The starting design is an antibody Fv that sits against a helix of its target, a DNA-binding protein from Actinomycetes, and holds it mainly through the heavy chain.

Starting design: VH: EVQLVESGAEVKKPGSSVKVSCKASGYTFTYYPIHWVRQAPGQGLEWMGGIAPVFNTAYYAQKFQGRVTITADESTSTAYMELSSLRSEDTAVYYCARTPPNPRTAFGVWGQGTTVTVSS VL: QSALTQPASVSGSLGQSVTISCTGTSSDIGGYDSVSWYQQHPGKAPNLMIYEDKRLSGVSNRFSGSKSGNTASLTISGLQAEDEADYYCSSLTDSKERVFGGGTKLTVL

Target: MRTCVGCRKRELAAELIKMSARPDGDDGYVVVVDTAGNLPGRGAWLHPDQDCLATAIRRRAIARALRIAGSPDTTGVAEQLELLDGPSNRTGSNEHEHTVKSR

Predicted complex (target, then binder):
Amino acid sequence: MRTCVGCRKRELAAELIKMSARPDGDDGYVVVVDTAGNLPGRGAWLHPDQDCLATAIRRRAIARALRIAGSPDTTGVAEQLELLDGPSNRTGSNEHEHTVKSR
Amino acid sequence: EVQLVESGAEVKKPGSSVKVSCKASGYTFTYYPIHWVRQAPGQGLEWMGGIAPVFNTAYYAQKFQGRVTITADESTSTAYMELSSLRSEDTAVYYCARTPPNPRTAFGVWGQGTTVTVSS
Amino acid sequence: QSALTQPASVSGSLGQSVTISCTGTSSDIGGYDSVSWYQQHPGKAPNLMIYEDKRLSGVSNRFSGSKSGNTASLTISGLQAEDEADYYCSSLTDSKERVFGGGTKLTVL
């Protein structure tokens, strides 16, 4: 069982993605999806959707969970989730038609 | 250091398929998606779709739905774009592209382009 | 046919400024943080110059981007011969498709 850093719900680890920090040049970090679970350092677990990612970013929960300083680059995770969450991958059975913009 | 190197030029007949490769180096392949953009002679740029290798998930522009397949092979750090049922209008340069770490929605690293010519 | 409308061509003299416009519907270009600009010289891949209102590292400060309503603009000041190229805007639409403008040929007189 792991806790999503976005919505704070506990889930089976299979329902979440693991994110890890990698050094990015000088003092920065990039956040990456760690599918093998073998990258060093602390992990952060997230539902694979844009709402949980946006919530985690707004709460600054990703850097806190990863035990890193600053505002890490989440671009790669966000863009890969966007492809997963795109219109061609959605089912319409439970729709609200609302403006959904990539952040 | 980050590079995308595409496969060589191709000449194809109408009705056939083409598969272009894009080998990534200088970074870990599963950290970022790869996108495909084409440009017909004298024409503008046209996004075809992309792939998130970490999720094994591709997303296609509506115009190409049903004709394009985008795949990735993590073991070789290579993405592929296959376009089927080729027509003369598909004559173009095909680019693969990756975003830089920032910004999210732009294409900062490009392959050199693969010329595909569709002619009888 | 492009989702984003650019003028087909613009021209300016050495040392002058030009502005290239990029207009779409609110669903195609409404988000300011999604617009980017590319320069393309003949026979070369596109080169990302501007995203939103920020230049990429190494891009001359003669290039600037702005947006008002549904129109984004690229301004190139102090025109140089090397600026002669095709310029494309791009955005991420509300439907999560990436779209490009039709391109603008800049001629330096």

Binder residues carry H: for the heavy chain or L: for the light, target residues have no prefix, and numbering is sequential along each chain. CDR-H1 and CDR-H2 surround Gln80, which hydrogen-bonds to the backbones of H:Thr30, H:Tyr31 and H:Val54. Nearby, H:Phe55 lies against hydrophobic side chains, CDR-H3 reaches Thr75 and Glu79, and L:Arg98 forms a salt bridge with Glu82.

Every structure and effect on binding here is a computed estimate, presumably reasonable but never measured. Each variant is made from the incumbent, the best design so far, and compared with it.

Problem: What does H:Thr99Ala, in CDR-H3, do to binding?

Solution: It impairs predicted binding. The threonine only grazes Glu79, yet with alanine the binder cannot be placed with confidence. So slight a contact hardly explains the loss; the branched side chain may help support the base of the loop.

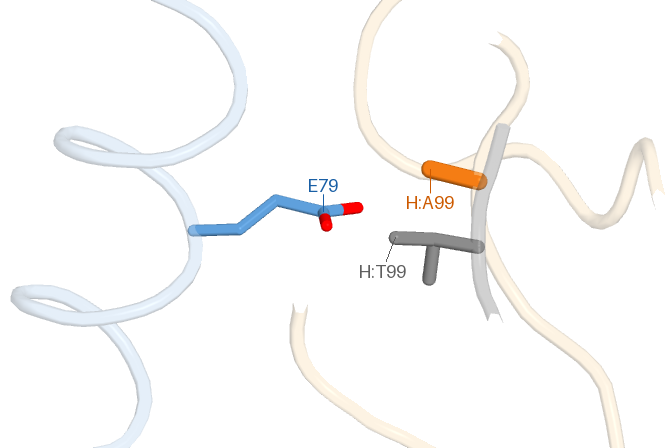
H:Thr99Ala is shown beside Glu79, with the old side chain gray, the new one orange and target residues blue. Here and below, any dashes link polar atoms that lie close in one sampled model; the text goes by what most predictions agree on, which may be fewer bonds.

Problem: Is the H:Thr30Asp variant worse at binding than the incumbent?

Solution: Yes, it is predicted to be far worse. This CDR-H1 threonine bonds to Gln80 through its backbone, and the variant has no reliable pose. Aspartate offers the same backbone atoms, so its charge or its effect on loop shape is the likelier cause.

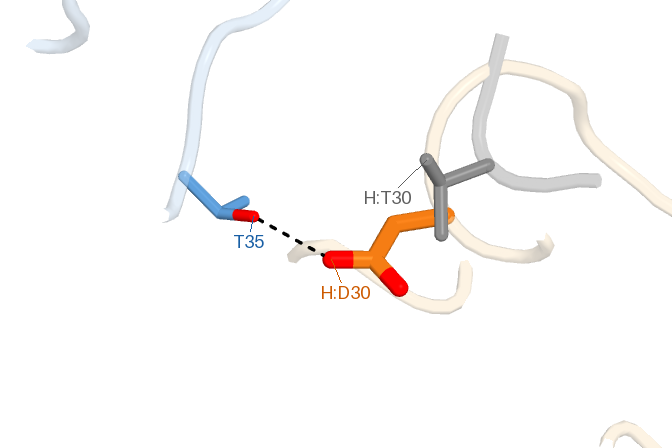
H:Thr30Asp is shown with the target's Thr35.

Problem: True or false: H:Phe55Asp, in CDR-H2, makes a weaker binder?

Solution: True, it is modelled as much weaker. Phenylalanine nestles among Ile17, Gln80, Leu81 and Leu84, whereas aspartate yields no convincing complex. A small, charged group would cover little of this greasy patch and would be costly to strip of water.

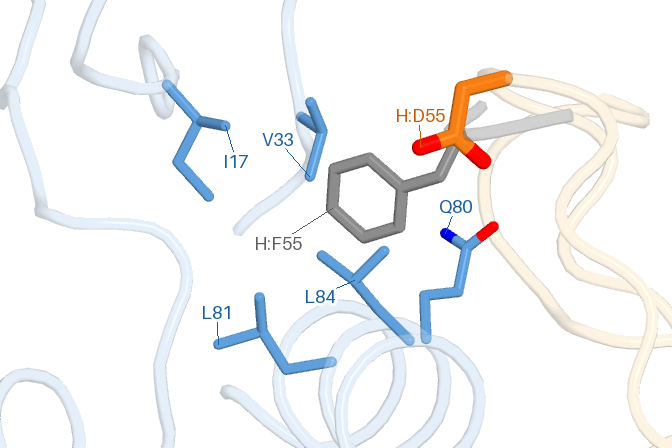
H:Phe55Asp is overlaid among Ile17, Val33, Gln80, Leu81 and Leu84.

Problem: Is there any binding benefit from H:Tyr31Ser, in CDR-H1?

Solution: None, it is a large predicted liability. Tyrosine rests against Arg22 and Val32 while its backbone bonds to Gln80. With serine the placement becomes uncertain, probably because so short a side chain cannot replace the ring's broad contact with the target's strands.

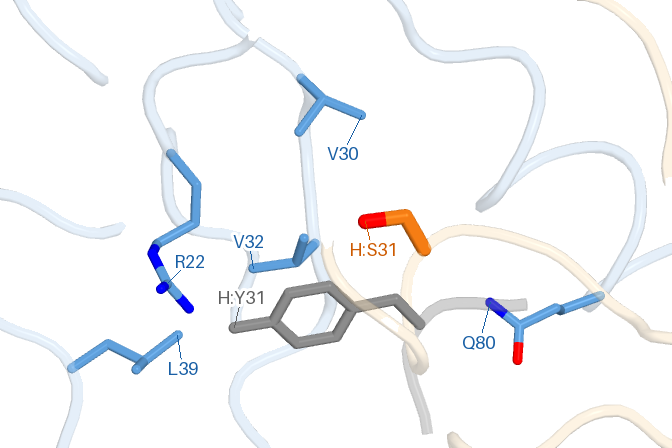
H:Tyr31Ser is shown with Arg22, Val30, Val32, Leu39 and Gln80.

Problem: Is binding gained or reduced with H:Arg104Tyr, in CDR-H3?

Solution: Predicted binding is reduced. Arginine leans on Thr75, and the tyrosine variant settles into no dependable arrangement. With Glu79 and Glu82 nearby, a flexible, positive side chain plausibly suits this surface better than a neutral ring.

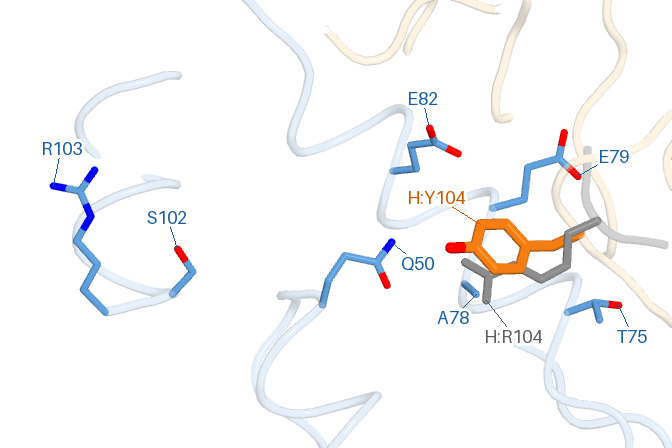
H:Arg104Tyr is shown with target residues including Gln50, Thr75, Ala78, Glu79 and Glu82.

Problem: How does H:Tyr31Arg fare against the incumbent?

Solution: It fares far worse in the prediction. No trustworthy pose replaces the one with tyrosine against Arg22 and Val32. Arginine has the length that serine lacks, but may be repelled by Arg22. Together, the two mutations suggest that the aromatic ring matters here.

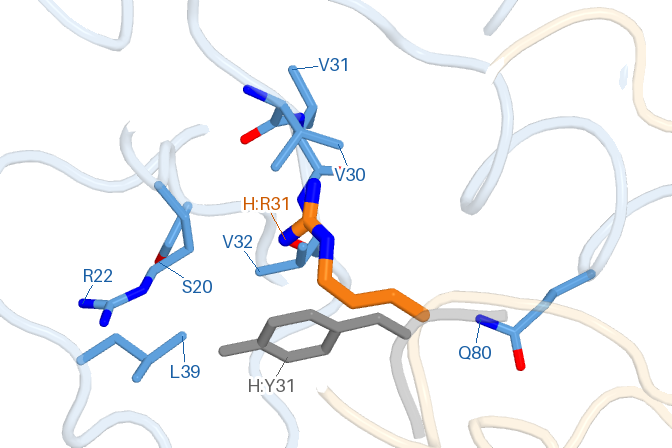
H:Tyr31Arg is overlaid near target residues including Arg22, Val32 and Gln80.

Problem: What does H:Pro33Tyr do to binding?

Solution: It is expected to impair binding severely. This CDR-H1 proline fits against Glu79, Gln80 and Leu83, and with tyrosine the docking is unresolved. There is probably no room for a large ring so close to the helix, and the loop may also miss proline's rigidity.

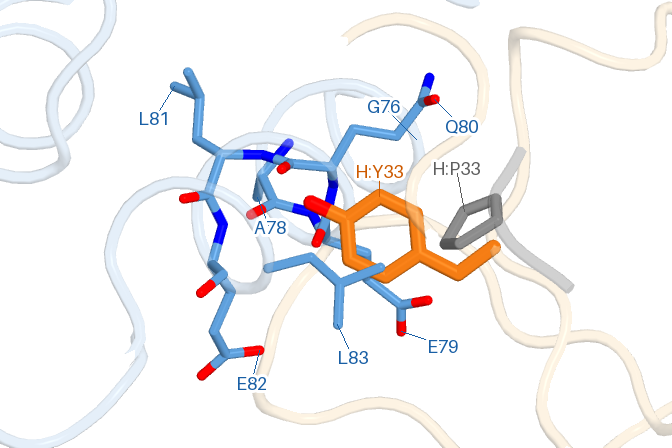
H:Pro33Tyr is overlaid beside Gly76 and the stretch from Ala78 to Leu83.

Problem: Is the H:Thr105Gly variant worse at binding than the incumbent?

Solution: No, it is predicted to be better, and it becomes the incumbent. Threonine makes a backbone hydrogen bond to Glu79, while glycine has no persistent target contact in this variant, so the contacts do not explain the gain. Glycine allows backbone angles that threonine resists, which may relieve strain in CDR-H3.

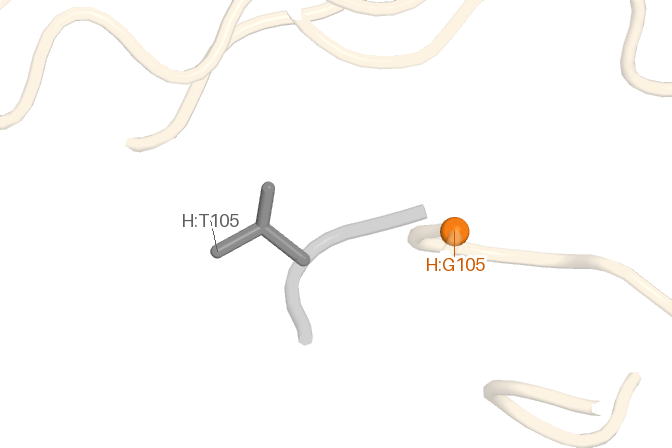
H:Thr105Gly is overlaid, with no target residue close enough to draw.

Problem: True or false: L:Tyr32Phe, in CDR-L1, weakens the binder?

Solution: False; computed binding barely shifts, and the incumbent stays. Neither ring keeps in contact with the target, so the hydroxyl that distinguishes them appears to have no job at the interface.

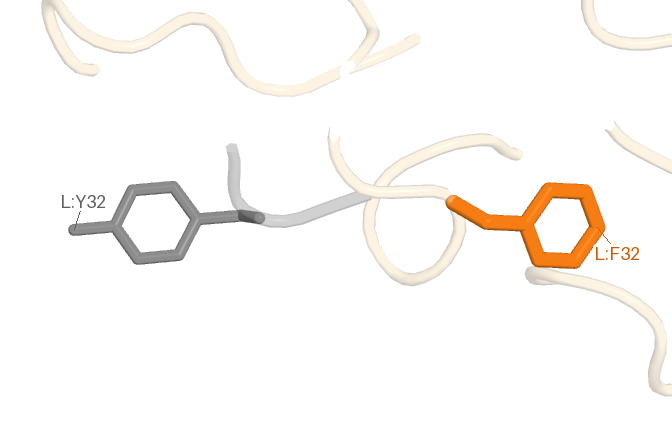
L:Tyr32Phe is overlaid, with no target residue in drawing range.

Problem: Does L:Tyr32Gln bring any binding benefit?

Solution: No benefit and no harm are predicted, so tyrosine is retained. Glutamine likewise finds no lasting partner on the target. Even the ring seems dispensable, as one might expect outside the contact surface.

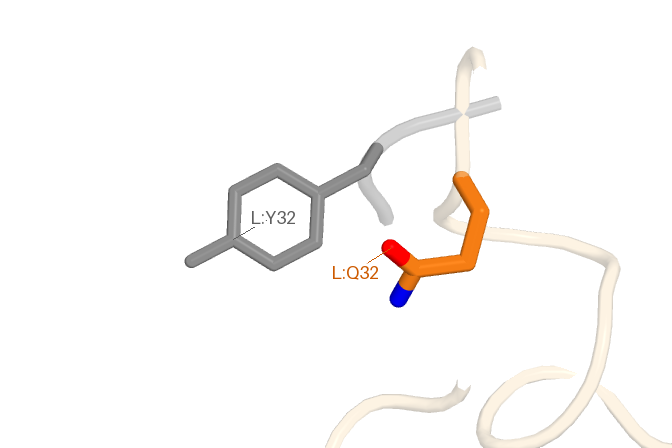
L:Tyr32Gln is overlaid, with no target residue near enough to appear.

Problem: Is binding gained or reduced with H:Phe55Tyr?

Solution: It is sharply reduced in the prediction. The incumbent's phenylalanine is surrounded by Ile17, Val33, Gln80, Leu81 and Leu84, and one added hydroxyl leaves the binder without an assured placement. Taken with the aspartate result, this suggests a snug hydrophobic site with little tolerance for polar groups.

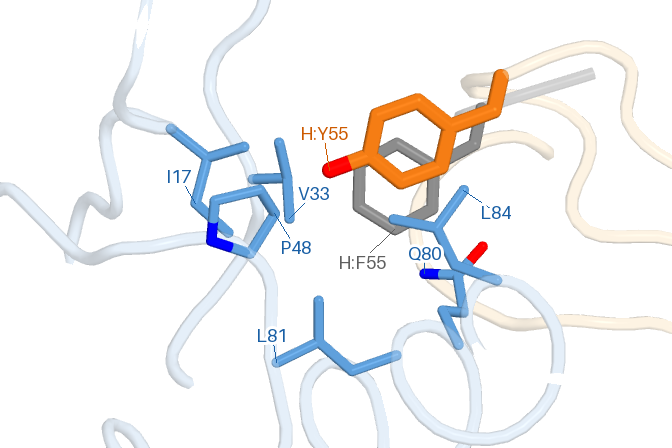
H:Phe55Tyr is overlaid among Ile17, Val33, Pro48, Gln80, Leu81 and Leu84.

Problem: Briefly, how does H:Pro103Ala fare against the incumbent?

Solution: It is predicted to fare far better, and it joins H:Thr105Gly in the new incumbent. Proline has no stable target contact, and alanine only brushes Thr75 and Glu79. The larger changes lie elsewhere: H:Tyr32 gains a hydrogen bond to Asp73, H:His35 gains one to Glu79, and H:Arg104 forms a salt bridge with Glu82. Removing proline's constraint probably lets CDR-H3 settle so that other residues reach these acidic partners.

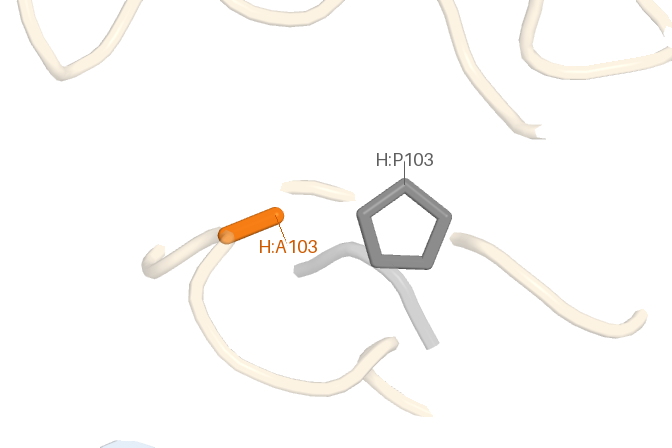
H:Pro103Ala is overlaid, with no target residue close enough to draw.

Problem: What does H:Ala106Lys, in CDR-H3, do to binding?

Solution: It impairs modelled binding. Alanine lightly touches Glu79, but lysine holds no regular contact with the target, and both H:His35 and H:Thr99 lose hydrogen bonds to that glutamate. Although the charges are complementary, the long side chain seems to disturb the existing network.

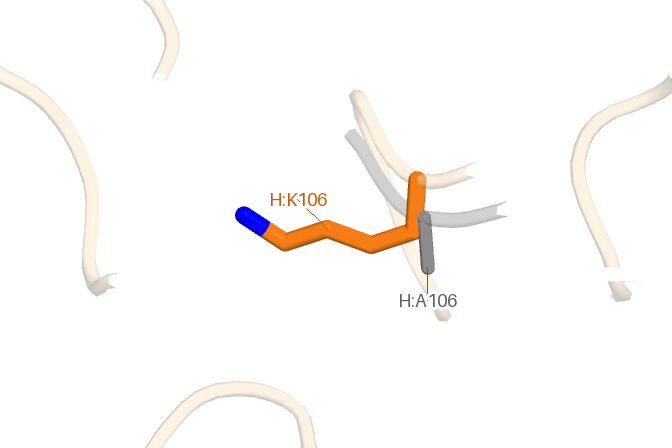
H:Ala106Lys is shown, with no target residue in drawing range.

Problem: Is the H:Ala58Tyr variant worse at binding than the incumbent?

Solution: Yes, it is computed to be worse. Either residue at this CDR-H2 position merely skims Leu83. Elsewhere, H:Thr99 gains contact with Thr75, while H:Val54 loses its backbone bond to Gln80. The added bulk may shift the binder, trading a central hydrogen bond for less useful packing.

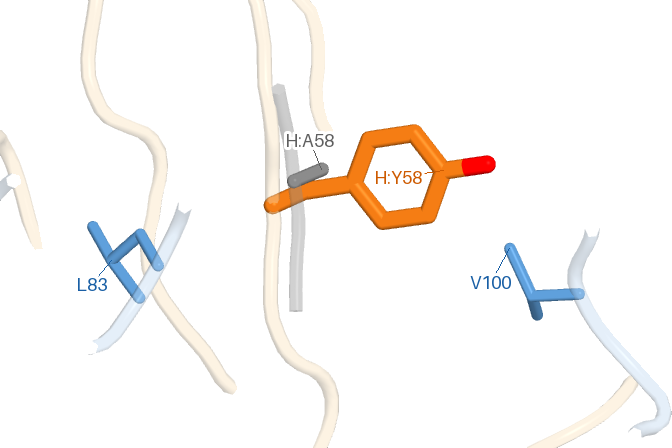
H:Ala58Tyr is shown with the target's Leu83 and Val100.

Problem: True or false: H:Arg104Leu makes a weaker binder?

Solution: True, predicted binding weakens. Arginine now hydrogen-bonds to Gln50, lies along Ala78 and Glu79, and pairs with Glu82. Leucine keeps only the contact with Glu79. As with tyrosine earlier, the missing charged tip is the likely cost.

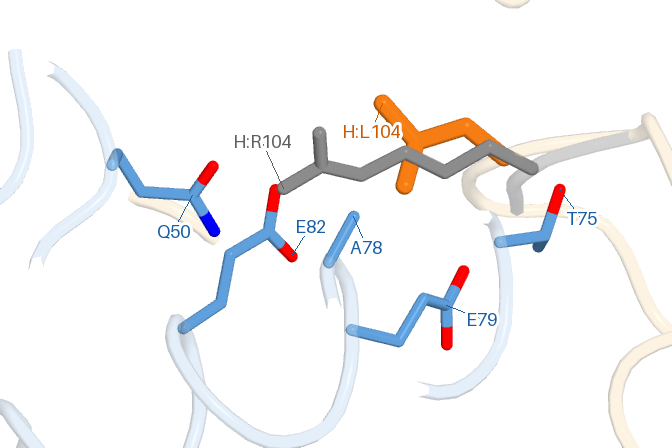
H:Arg104Leu is shown with Gln50, Thr75, Ala78, Glu79 and Glu82.

Problem: Is there any binding benefit from H:Tyr59Val, in CDR-H2?

Solution: Neither benefit nor harm is expected, and the incumbent stays. Tyrosine covers Leu83, Gly86 and Pro87, while valine keeps the first two. The reach to Pro87, in the loop beyond the helix, apparently adds little.

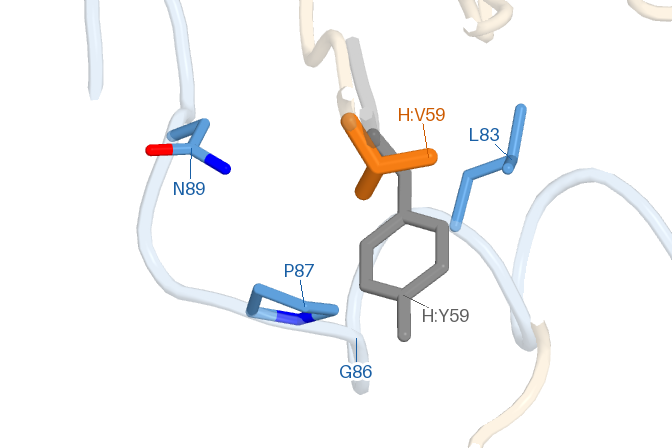
H:Tyr59Val is shown with Leu83, Gly86, Pro87 and Asn89.

The best design of the series carries H:Thr105Gly and H:Pro103Ala. It is predicted to bind far better than the start, with a confidently modelled interface.

Final design: VH: EVQLVESGAEVKKPGSSVKVSCKASGYTFTYYPIHWVRQAPGQGLEWMGGIAPVFNTAYYAQKFQGRVTITADESTSTAYMELSSLRSEDTAVYYCARTPPNARGAFGVWGQGTTVTVSS VL: QSALTQPASVSGSLGQSVTISCTGTSSDIGGYDSVSWYQQHPGKAPNLMIYEDKRLSGVSNRFSGSKSGNTASLTISGLQAEDEADYYCSSLTDSKERVFGGGTKLTVL

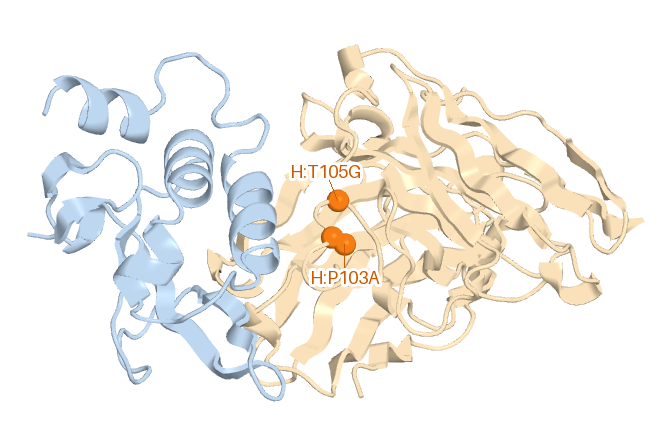
The whole final complex is shown with the target pale blue, the binder pale orange and the side chains that differ from the start as orange spheres.

What, then, does this target want? The predictions favor a binder that grips the helix from Thr75 to Leu84, with the backbones of H:Thr30, H:Tyr31 and H:Val54 bonded to Gln80. Around that center they favor an aromatic ring at H:Tyr31 against Arg22 and Val32, compact H:Pro33 against the helix, and a wholly nonpolar ring at H:Phe55 among Ile17, Val33, Leu81 and Leu84.

For the acidic residues, they favor hydrogen-bond donors and well-placed positive charges. H:Tyr32 and the backbone of H:Asn102 meet Asp73. H:His35, H:Thr99 and, in the final design, the backbone of H:Gly105 meet Glu79. H:Arg104 pairs with Glu82, and L:Arg98 with both glutamates. Small residues at H:Ala103 and H:Gly105 are preferred, probably because they let CDR-H3 fit this surface.

The predictions argue against polar groups at H:Phe55, aspartate at H:Thr30, losing the ring of H:Tyr31, trimming H:Thr99 to alanine, neutral replacements for H:Arg104, and bulk at H:Pro33, H:Ala58 or H:Ala106. They leave more freedom at L:Tyr32, away from the contact surface, and at H:Tyr59, where a smaller hydrophobic side chain serves about as well.